Engineer: The surface this nanobody covers is a mostly helical patch, with an adjoining strand, on bacterial D-tyrosyl-tRNA(Tyr) deacylase.

The target sequence is: MISHVVMWKLKNISEGDEVVRRLKNLEGKIPGLISIEAGADTNRSDAAWDVVLISTHESKDALDSYQVHPDHMEVKKFIGSVAAERAVVDFSGS

The starting binder is: QVQLQESGGGLVQAGGSLRLSCAASRSIPGPVYRNWYRQPPGMQRELVATISKGGIAGYADSVKGRFTISRDRARNTVYLQMNSLKPEDTGVYYCNAFKLNELTGQTREYWGQGTQVTVSS

Structure prediction before any mutation:
């Protein structure tokens, strides 16, 4: 089981709700995707990023397939039009 | 400047096969996805197949099991093998290269001009 955590800073924070909506819409559509959670930061501390994705995948192969799935590719395209910074952690949770 | 050129489209009877090619004028550096989109008559363009830099392929449900994307890195060329074609596969097929900047999340796209595929019953 692989946990995939991505954070973005957006060019315009007003785009955050749409990013979250598109990410959540992937639930149930991609084989090997176990769970998906996304949210816009609400506390807005000095260290805050703007949006987070937390997904879990059956295996590394499942994560690789997720990265090329057509529904996810369209989400990447949208996020690419509004993103300014990206950070990622992938880890094994069993 | 990268240019993409599709070839291999045409008219085919239902149940037949076609192989599309997409040649890039030069290698595209960095992490890049190579894609095939199609636009059926009167409909919006849809992504049907993608292949990552590492060779991992993804497909739309409507073509899974019938279409295969592959690539020849030496020729900067990507192929779409289309088997068991149906009239609903009719449309203009576009190749696309999609480059992701992993540090910013920003993306850049390159598009071909399209090739017509017509599947008659």
């Amino acid at each position: 089981m692989i946990s995939h955590v991505v954070m973005w800073k957006l060019k315009n924070i007003s785009e955050g709700d749409e990013v979250v909506r598109r990410l959540k819409n992937l639930e149930g559509k991609i084989p090997g995707l176990i769970s998906i959670e996304a949210g816009a930061d609400t506390n807005r501390s000095d260290a805050a990023w703007d949006v987070v994705l937390i997904s879990t995948h059956e295996s590394k192969d499942a994560l690789d397939s997720y990265q090329v799935h057509p529904d996810h590719m369209e989400v990447k395209k949208f996020i690419g039009s509004v993103a300014a910074e990206r950070a990622v952690v992938d880890f094994s949770g069993s | 400047q990268v240019q993409l050129q599709e070839s291999g489209g045409g008219l085919v009877q239902a149940g037949g096969s076609l192989r599309l090619s997409c040649a890039a004028s030069r290698s595209i550096p960095g992490p890049v996805y190579r894609n095939w989109y199609r636009q059926p008559p009167g409909m919006q363009r849809e992504l049907v197949a993608t292949i990552s830099k590492g060779g991992i392929a993804g497909y739309a449900d409507s073509v899974k099991g019938r279409f295969t994307i592959s690539r020849d890195r030496a020729r900067n060329t990507v192929y779409l093998q289309m088997n068991s074609l149906k009239p609903e596969d009719t449309g203009v097929y576009y190749c696309n290269a999609f480059k992701l900047n992993e540090l910013t999340g920003q993306t850049r796209e390159y598009w071909g001009q399209g090739t017509q595929v017509t599947v008659s019953s």

How do they meet, numbering each chain sequentially?

Analyst: All the structures and effects here are computed predictions, not measurements, and real binding may differ. Binder residues Y33, L47, T50, I56 and F98 cover target D64, V68, P70, M73, K76 and K77. In the binder's CDR3 loop, E109 forms a salt bridge with target K77, while residues 102 to 104 make backbone hydrogen bonds to target E85 and R86.

Engineer: Does T104I make the binder bind the target better?

Analyst: No, it is predicted to bind worse. Threonine's backbone bond to target E85 disappears, isoleucine only grazes target A84, and binder E102 loses its bond to target R86. The larger, nonpolar side chain may unsettle the loop's pairing with the strand.

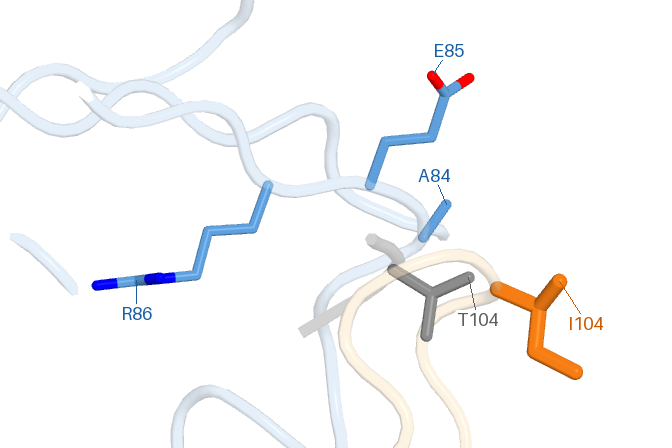
T104I beside target A84, E85 and R86, with the old side chain gray, the new one orange and target residues blue. Each close-up shows one of several predicted models, with close polar atoms joined by dashes; the text counts only contacts that most of the models share.

Engineer: Does L103R make the binder stickier?

Analyst: Yes, stickier in the model, so this design becomes the parent sequence for further substitutions. Both residues pair backbone to backbone with target R86, leaving the gain unexplained by contacts.

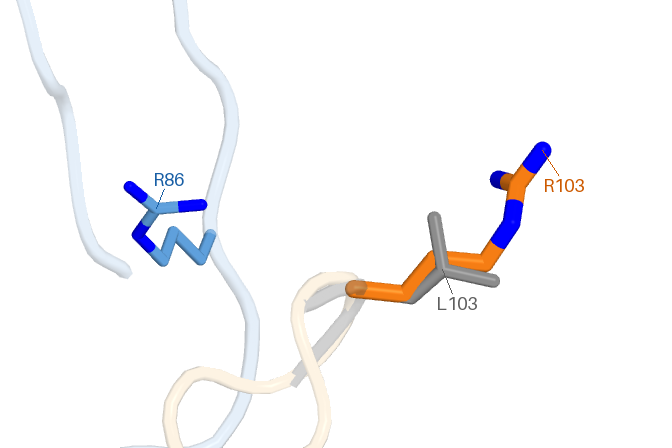
L103R next to target R86.

Engineer: Does Y33M, in CDR1, impair binding?

Analyst: Yes, predicted binding is impaired. Tyrosine rests on target V68 and M73 and hydrogen-bonds to K76. Methionine keeps M73 and reaches target Q67 but loses the other two, so its flexible chain may fit this patch less well.

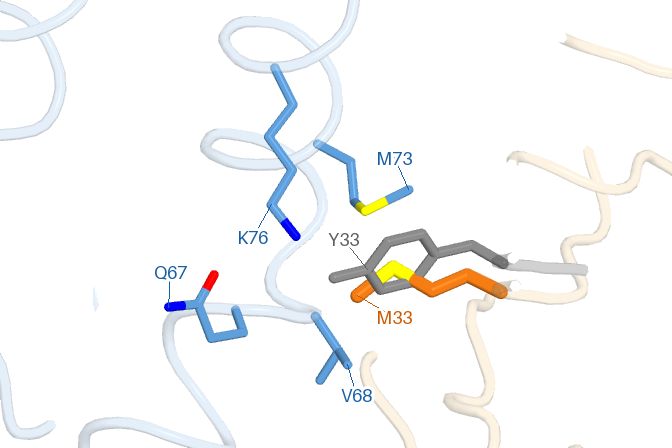
Y33M among target Q67, V68, M73 and K76.

Engineer: Does A57T improve binding?

Analyst: No, computed binding stays about the same, and alanine stays. Either residue at this CDR2 position only brushes target V68, which probably leaves little to gain or lose.

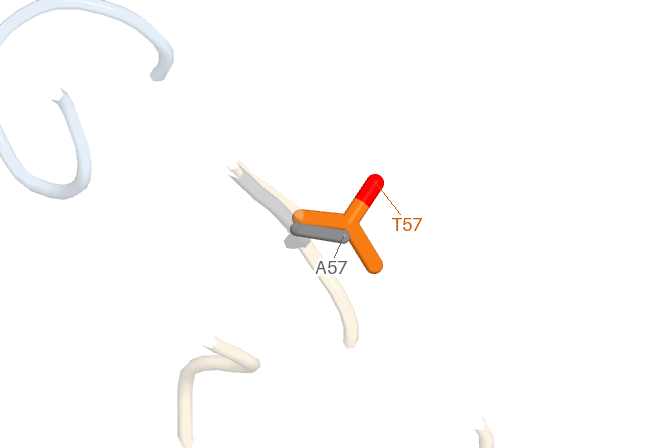
A57T, with no target residue near enough to draw.

Engineer: Is the binder stickier with R103Y?

Analyst: No, it is modelled as about equally sticky, so arginine is retained. The backbone pairing with target R86 survives with leucine, arginine or tyrosine, suggesting that this bond tolerates quite different side chains.

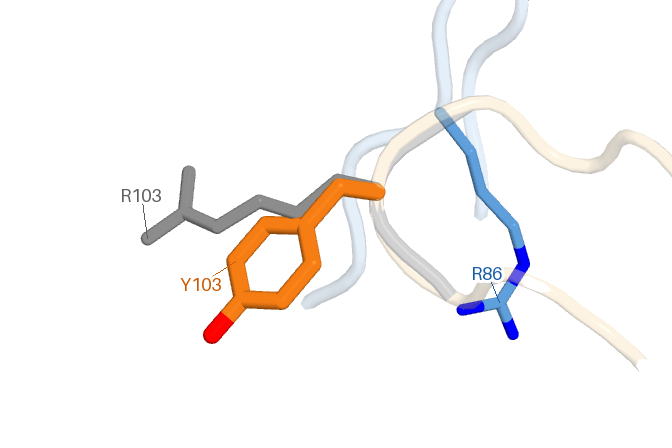
R103Y alongside target R86.

Engineer: Does F98L weaken binding?

Analyst: No, it improves predicted binding and joins the parent sequence. Phenylalanine in CDR3 touches target M73, K76 and K77. Leucine touches only K77, while binder Y33 now settles against K76. A smaller hydrophobic residue may let its neighbours sit better on the helix.

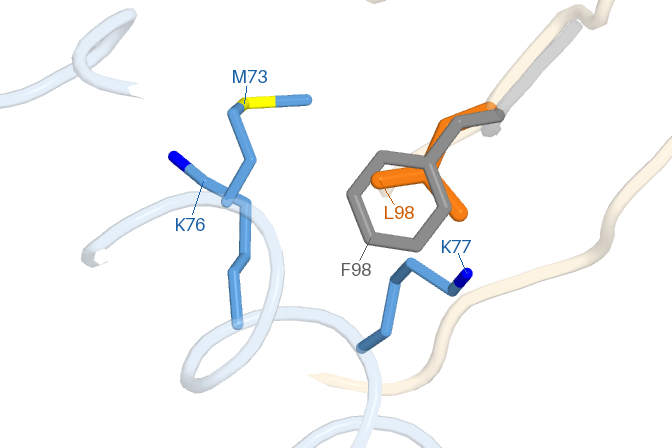
F98L facing target M73, K76 and K77.

Engineer: Do Y33R and E102L together give better binding?

Analyst: No, the design is expected to bind far worse. In the parent sequence, Y33 contacts target V68, M73 and K76, and E102 bonds to target R86. The variant cannot be placed reliably, so its contacts are unknown. Arginine's charge near K76 could be unfavourable, but neither substitution is isolated.

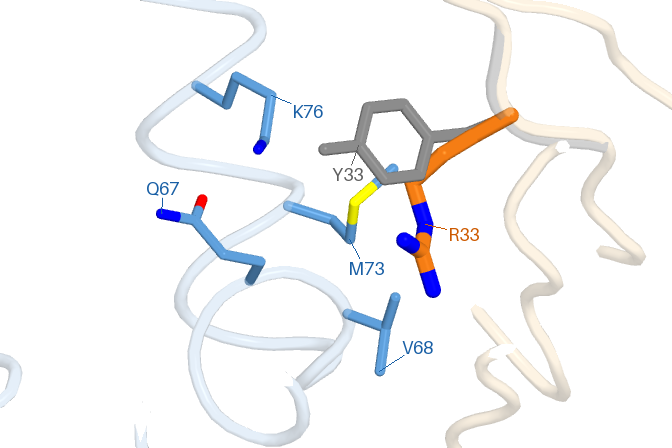
Y33R laid onto the earlier design's pose, near target Q67, V68, M73 and K76.

Engineer: Does Y33F with T104D make it stickier?

Analyst: No, far less sticky by prediction. Phenylalanine keeps target V68 and M73 but loses K76, having no hydroxyl to bond with it, and binder L98 leaves target K77. Aspartate preserves the backbone bond to target E85 but puts a negative charge near that acid. Either substitution could be responsible.

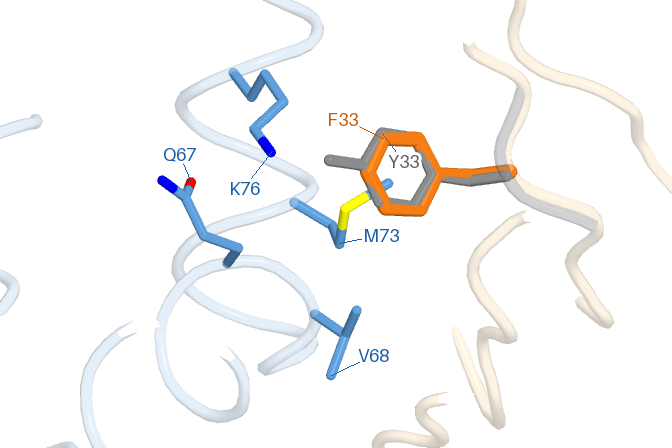
Y33F with target Q67, V68, M73 and K76.

Engineer: Do G58W and L98M impair binding?

Analyst: Yes, modelled binding is impaired. Where glycine hardly reaches the target, tryptophan lies against its H69 and P70, and methionine adds target M73 to K77. However, binder L47 and T50 lose M73, and T104 loses its bond to target E85. The added bulk may displace existing contacts.

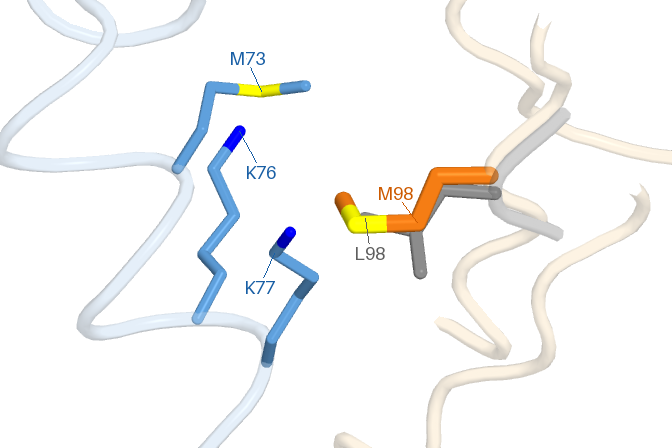
L98M near target M73, K76 and K77.

Engineer: Does it bind better with I56Y and T107Y?

Analyst: No, predicted binding stays about the same, and neither is kept. Position 56 extends from target D64 to D61 and V68, hydrogen-bonding to both acids. Position 107 trades a bond to target G80 for one to the K77 backbone. Meanwhile, binder T104 loses its E85 bond and binder E109 its packing against K77, perhaps cancelling the gains.

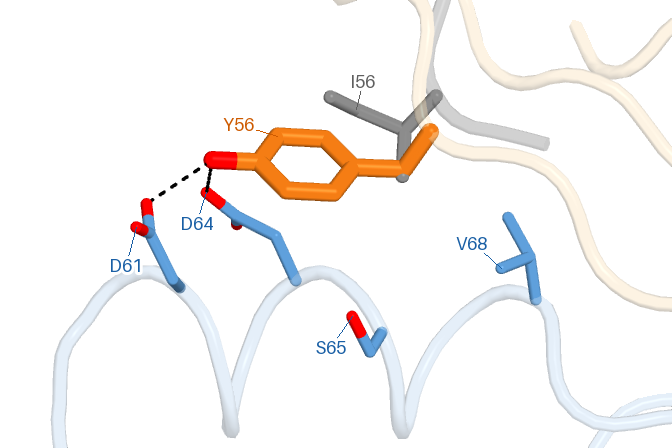
I56Y among target D61, D64, S65 and V68.

Engineer: Do L98E and E102W make the binder stickier?

Analyst: No, it is predicted to be much less sticky. The original residues contact target K77 and R86 respectively, but no dependable arrangement emerges for the variant. Burying a charge at 98 or adding bulk at 102 could each be costly.

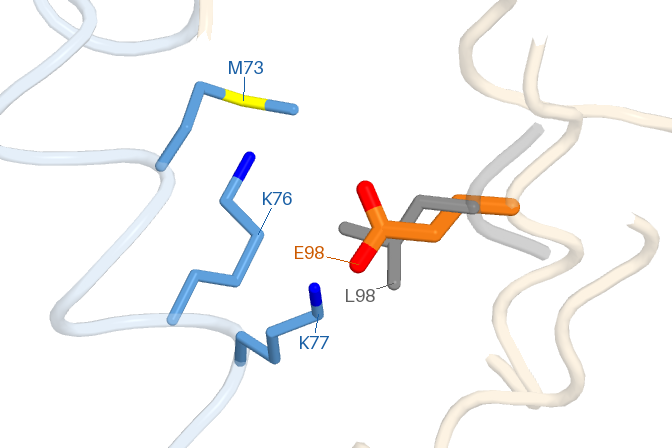
L98E beside target M73, K76 and K77.

Engineer: Does E102Q with T107E hurt binding?

Analyst: Yes, computed binding is severely impaired. Glutamine loses the backbone hydrogen bond to target R86, while glutamate at 107 still touches target G80 but no longer pairs with its backbone. CDR3 may depend on these anchors, though the two effects cannot be separated.

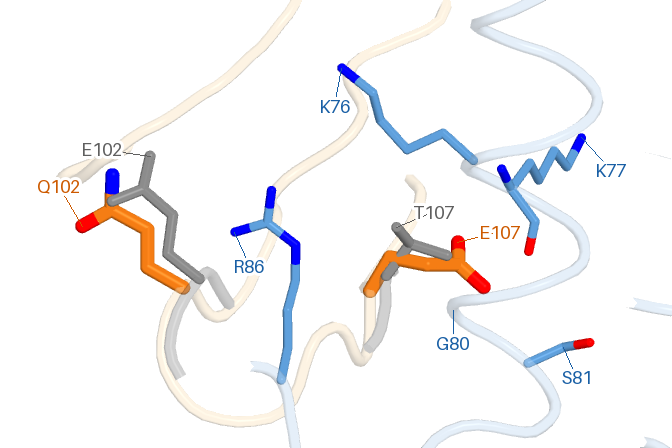
T107E and E102Q with target K76, K77, G80, S81 and R86.

Engineer: Do I56L and G58R improve binding?

Analyst: No, predicted binding is far worse. Leucine keeps target D64 and adds V68. Arginine reaches target S65, V68 and H69, hydrogen-bonding to S65, where glycine only skims V68. These added contacts do not explain the drop.

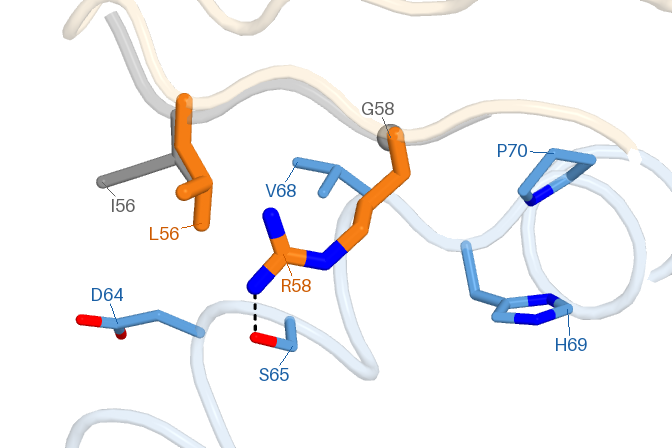
G58R and I56L near target D64, S65, V68, H69 and P70.

Engineer: Is it stickier with S52N and L100F?

Analyst: Yes, it is expected to be stickier, and both enter the parent sequence. Asparagine rests against target V68, which serine scarcely reaches. Leucine has no stable target contact, whereas phenylalanine lies against target K76 and R86, whose long carbon stems can suit an aromatic ring. Either substitution, or both, may supply the gain.

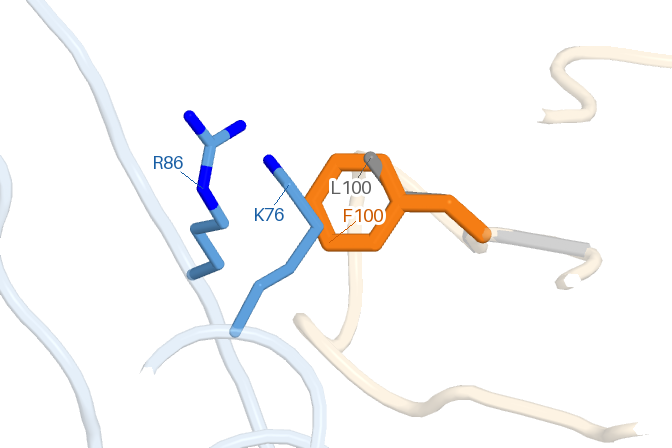
L100F alongside target K76 and R86.

Engineer: Do Y59F and T104P impair binding?

Analyst: Yes, modelled binding falls sharply. Position 59 only grazes target P70 either way. Proline touches target A83 through R86 but has no backbone NH to donate, and the E85 bond is lost. Binder G105 gains bonds to target K11 and A83, yet binder F100 and E102 lose their R86 contacts, and binder Y37 its bond to target K77. Disturbed strand pairing is a plausible cause, though proline is not tested alone.

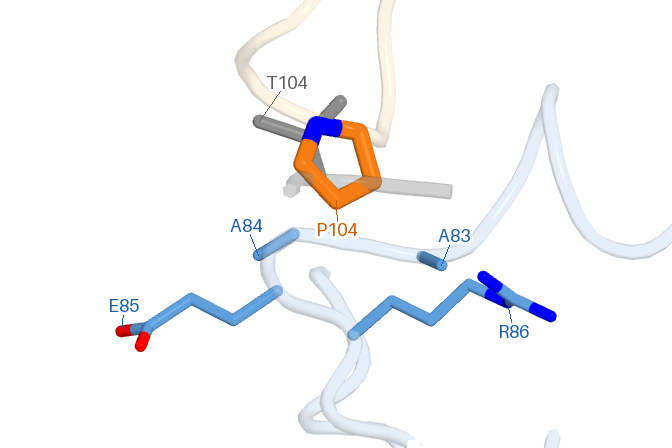
T104P beside target A83, A84, E85 and R86.

Engineer: Does L98Y make it bind better?

Analyst: No, it is predicted to bind far worse. Tyrosine keeps target K77, bonds to its backbone and adds target M73, but binder Y37 loses its K77 bond. Since leucine also beats phenylalanine, an aromatic ring may be too bulky here.

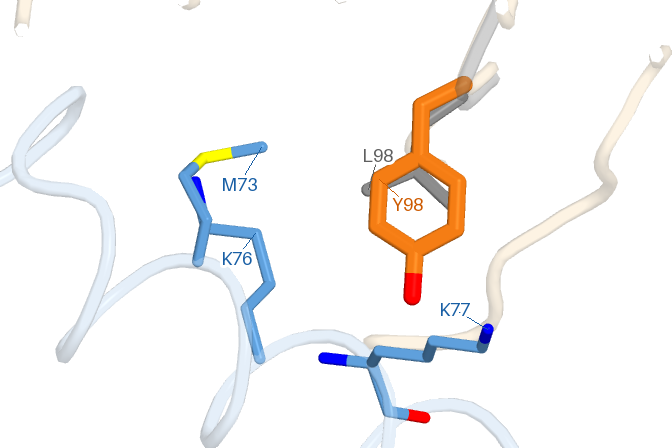
L98Y facing target M73, K76 and K77.

Engineer: Does Y33T make the binder stickier?

Analyst: No, about equally sticky in the model, so tyrosine stays. Threonine keeps only target M73, giving up V68 and K76, so the K76 hydrogen bond appears dispensable in this parent sequence. The contacts do not show why threonine is tolerated when methionine, in an earlier background, is not.

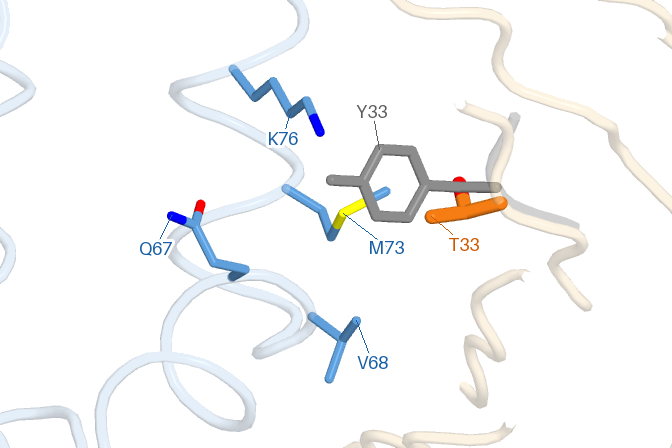
Y33T near target Q67, V68, M73 and K76.

Engineer: Does Y33Q impair binding?

Analyst: Yes, predicted binding is greatly impaired. Glutamine retains target M73 and the K76 hydrogen bond but loses tyrosine's packing against V68 and K76. Threonine loses that too, so the cause may lie elsewhere, perhaps in binder T50 coming away from M73 in this design.

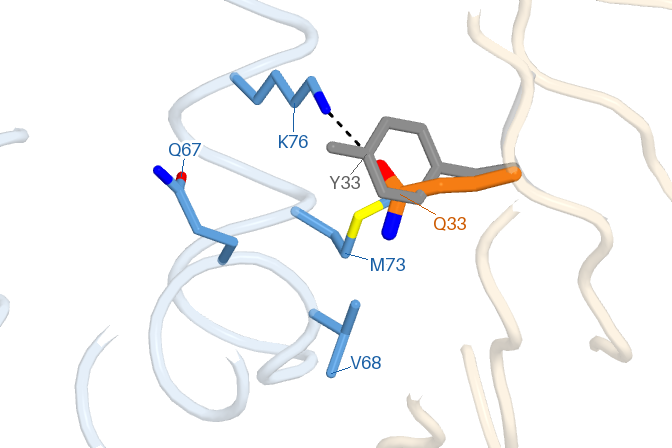
Y33Q among target Q67, V68, M73 and K76.

Engineer: Which design is best overall?

Analyst: The one carrying S52N, F98L, L100F and L103R. It is predicted to bind far better than the starting binder, with a confidently modelled interface.

Its sequence is: QVQLQESGGGLVQAGGSLRLSCAASRSIPGPVYRNWYRQPPGMQRELVATINKGGIAGYADSVKGRFTISRDRARNTVYLQMNSLKPEDTGVYYCNALKFNERTGQTREYWGQGTQVTVSS

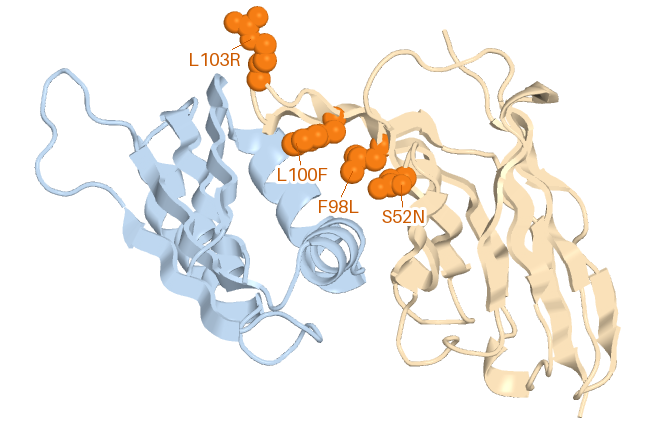
The whole final complex, with the target pale blue, the binder pale orange and side chains that differ from the start as orange spheres.

Engineer: What does this target want from a binder?

Analyst: The predictions favor uncharged cover over target V68, P70 and M73, supplied by binder Y33, L47, T50 and N52. At 33, tyrosine or threonine serves, while methionine and glutamine fare worse. Around target K77, they favor leucine over an aromatic ring at binder 98, with Y37 and E109 as polar partners. Phenylalanine at 100, spanning target K76 and R86, is favored together with asparagine at 52.

Along target E85 and R86, they favor keeping the backbone bonds of binder residues 102 to 104, with glutamate at 102, arginine or tyrosine at 103 and threonine at 104. They argue against isoleucine at 104 and, less certainly because the evidence comes from paired substitutions, against proline or aspartate there, large residues at 58, and charge at 33 or 98. Extra contacts alone do not ensure better predicted binding, especially when existing ones are lost.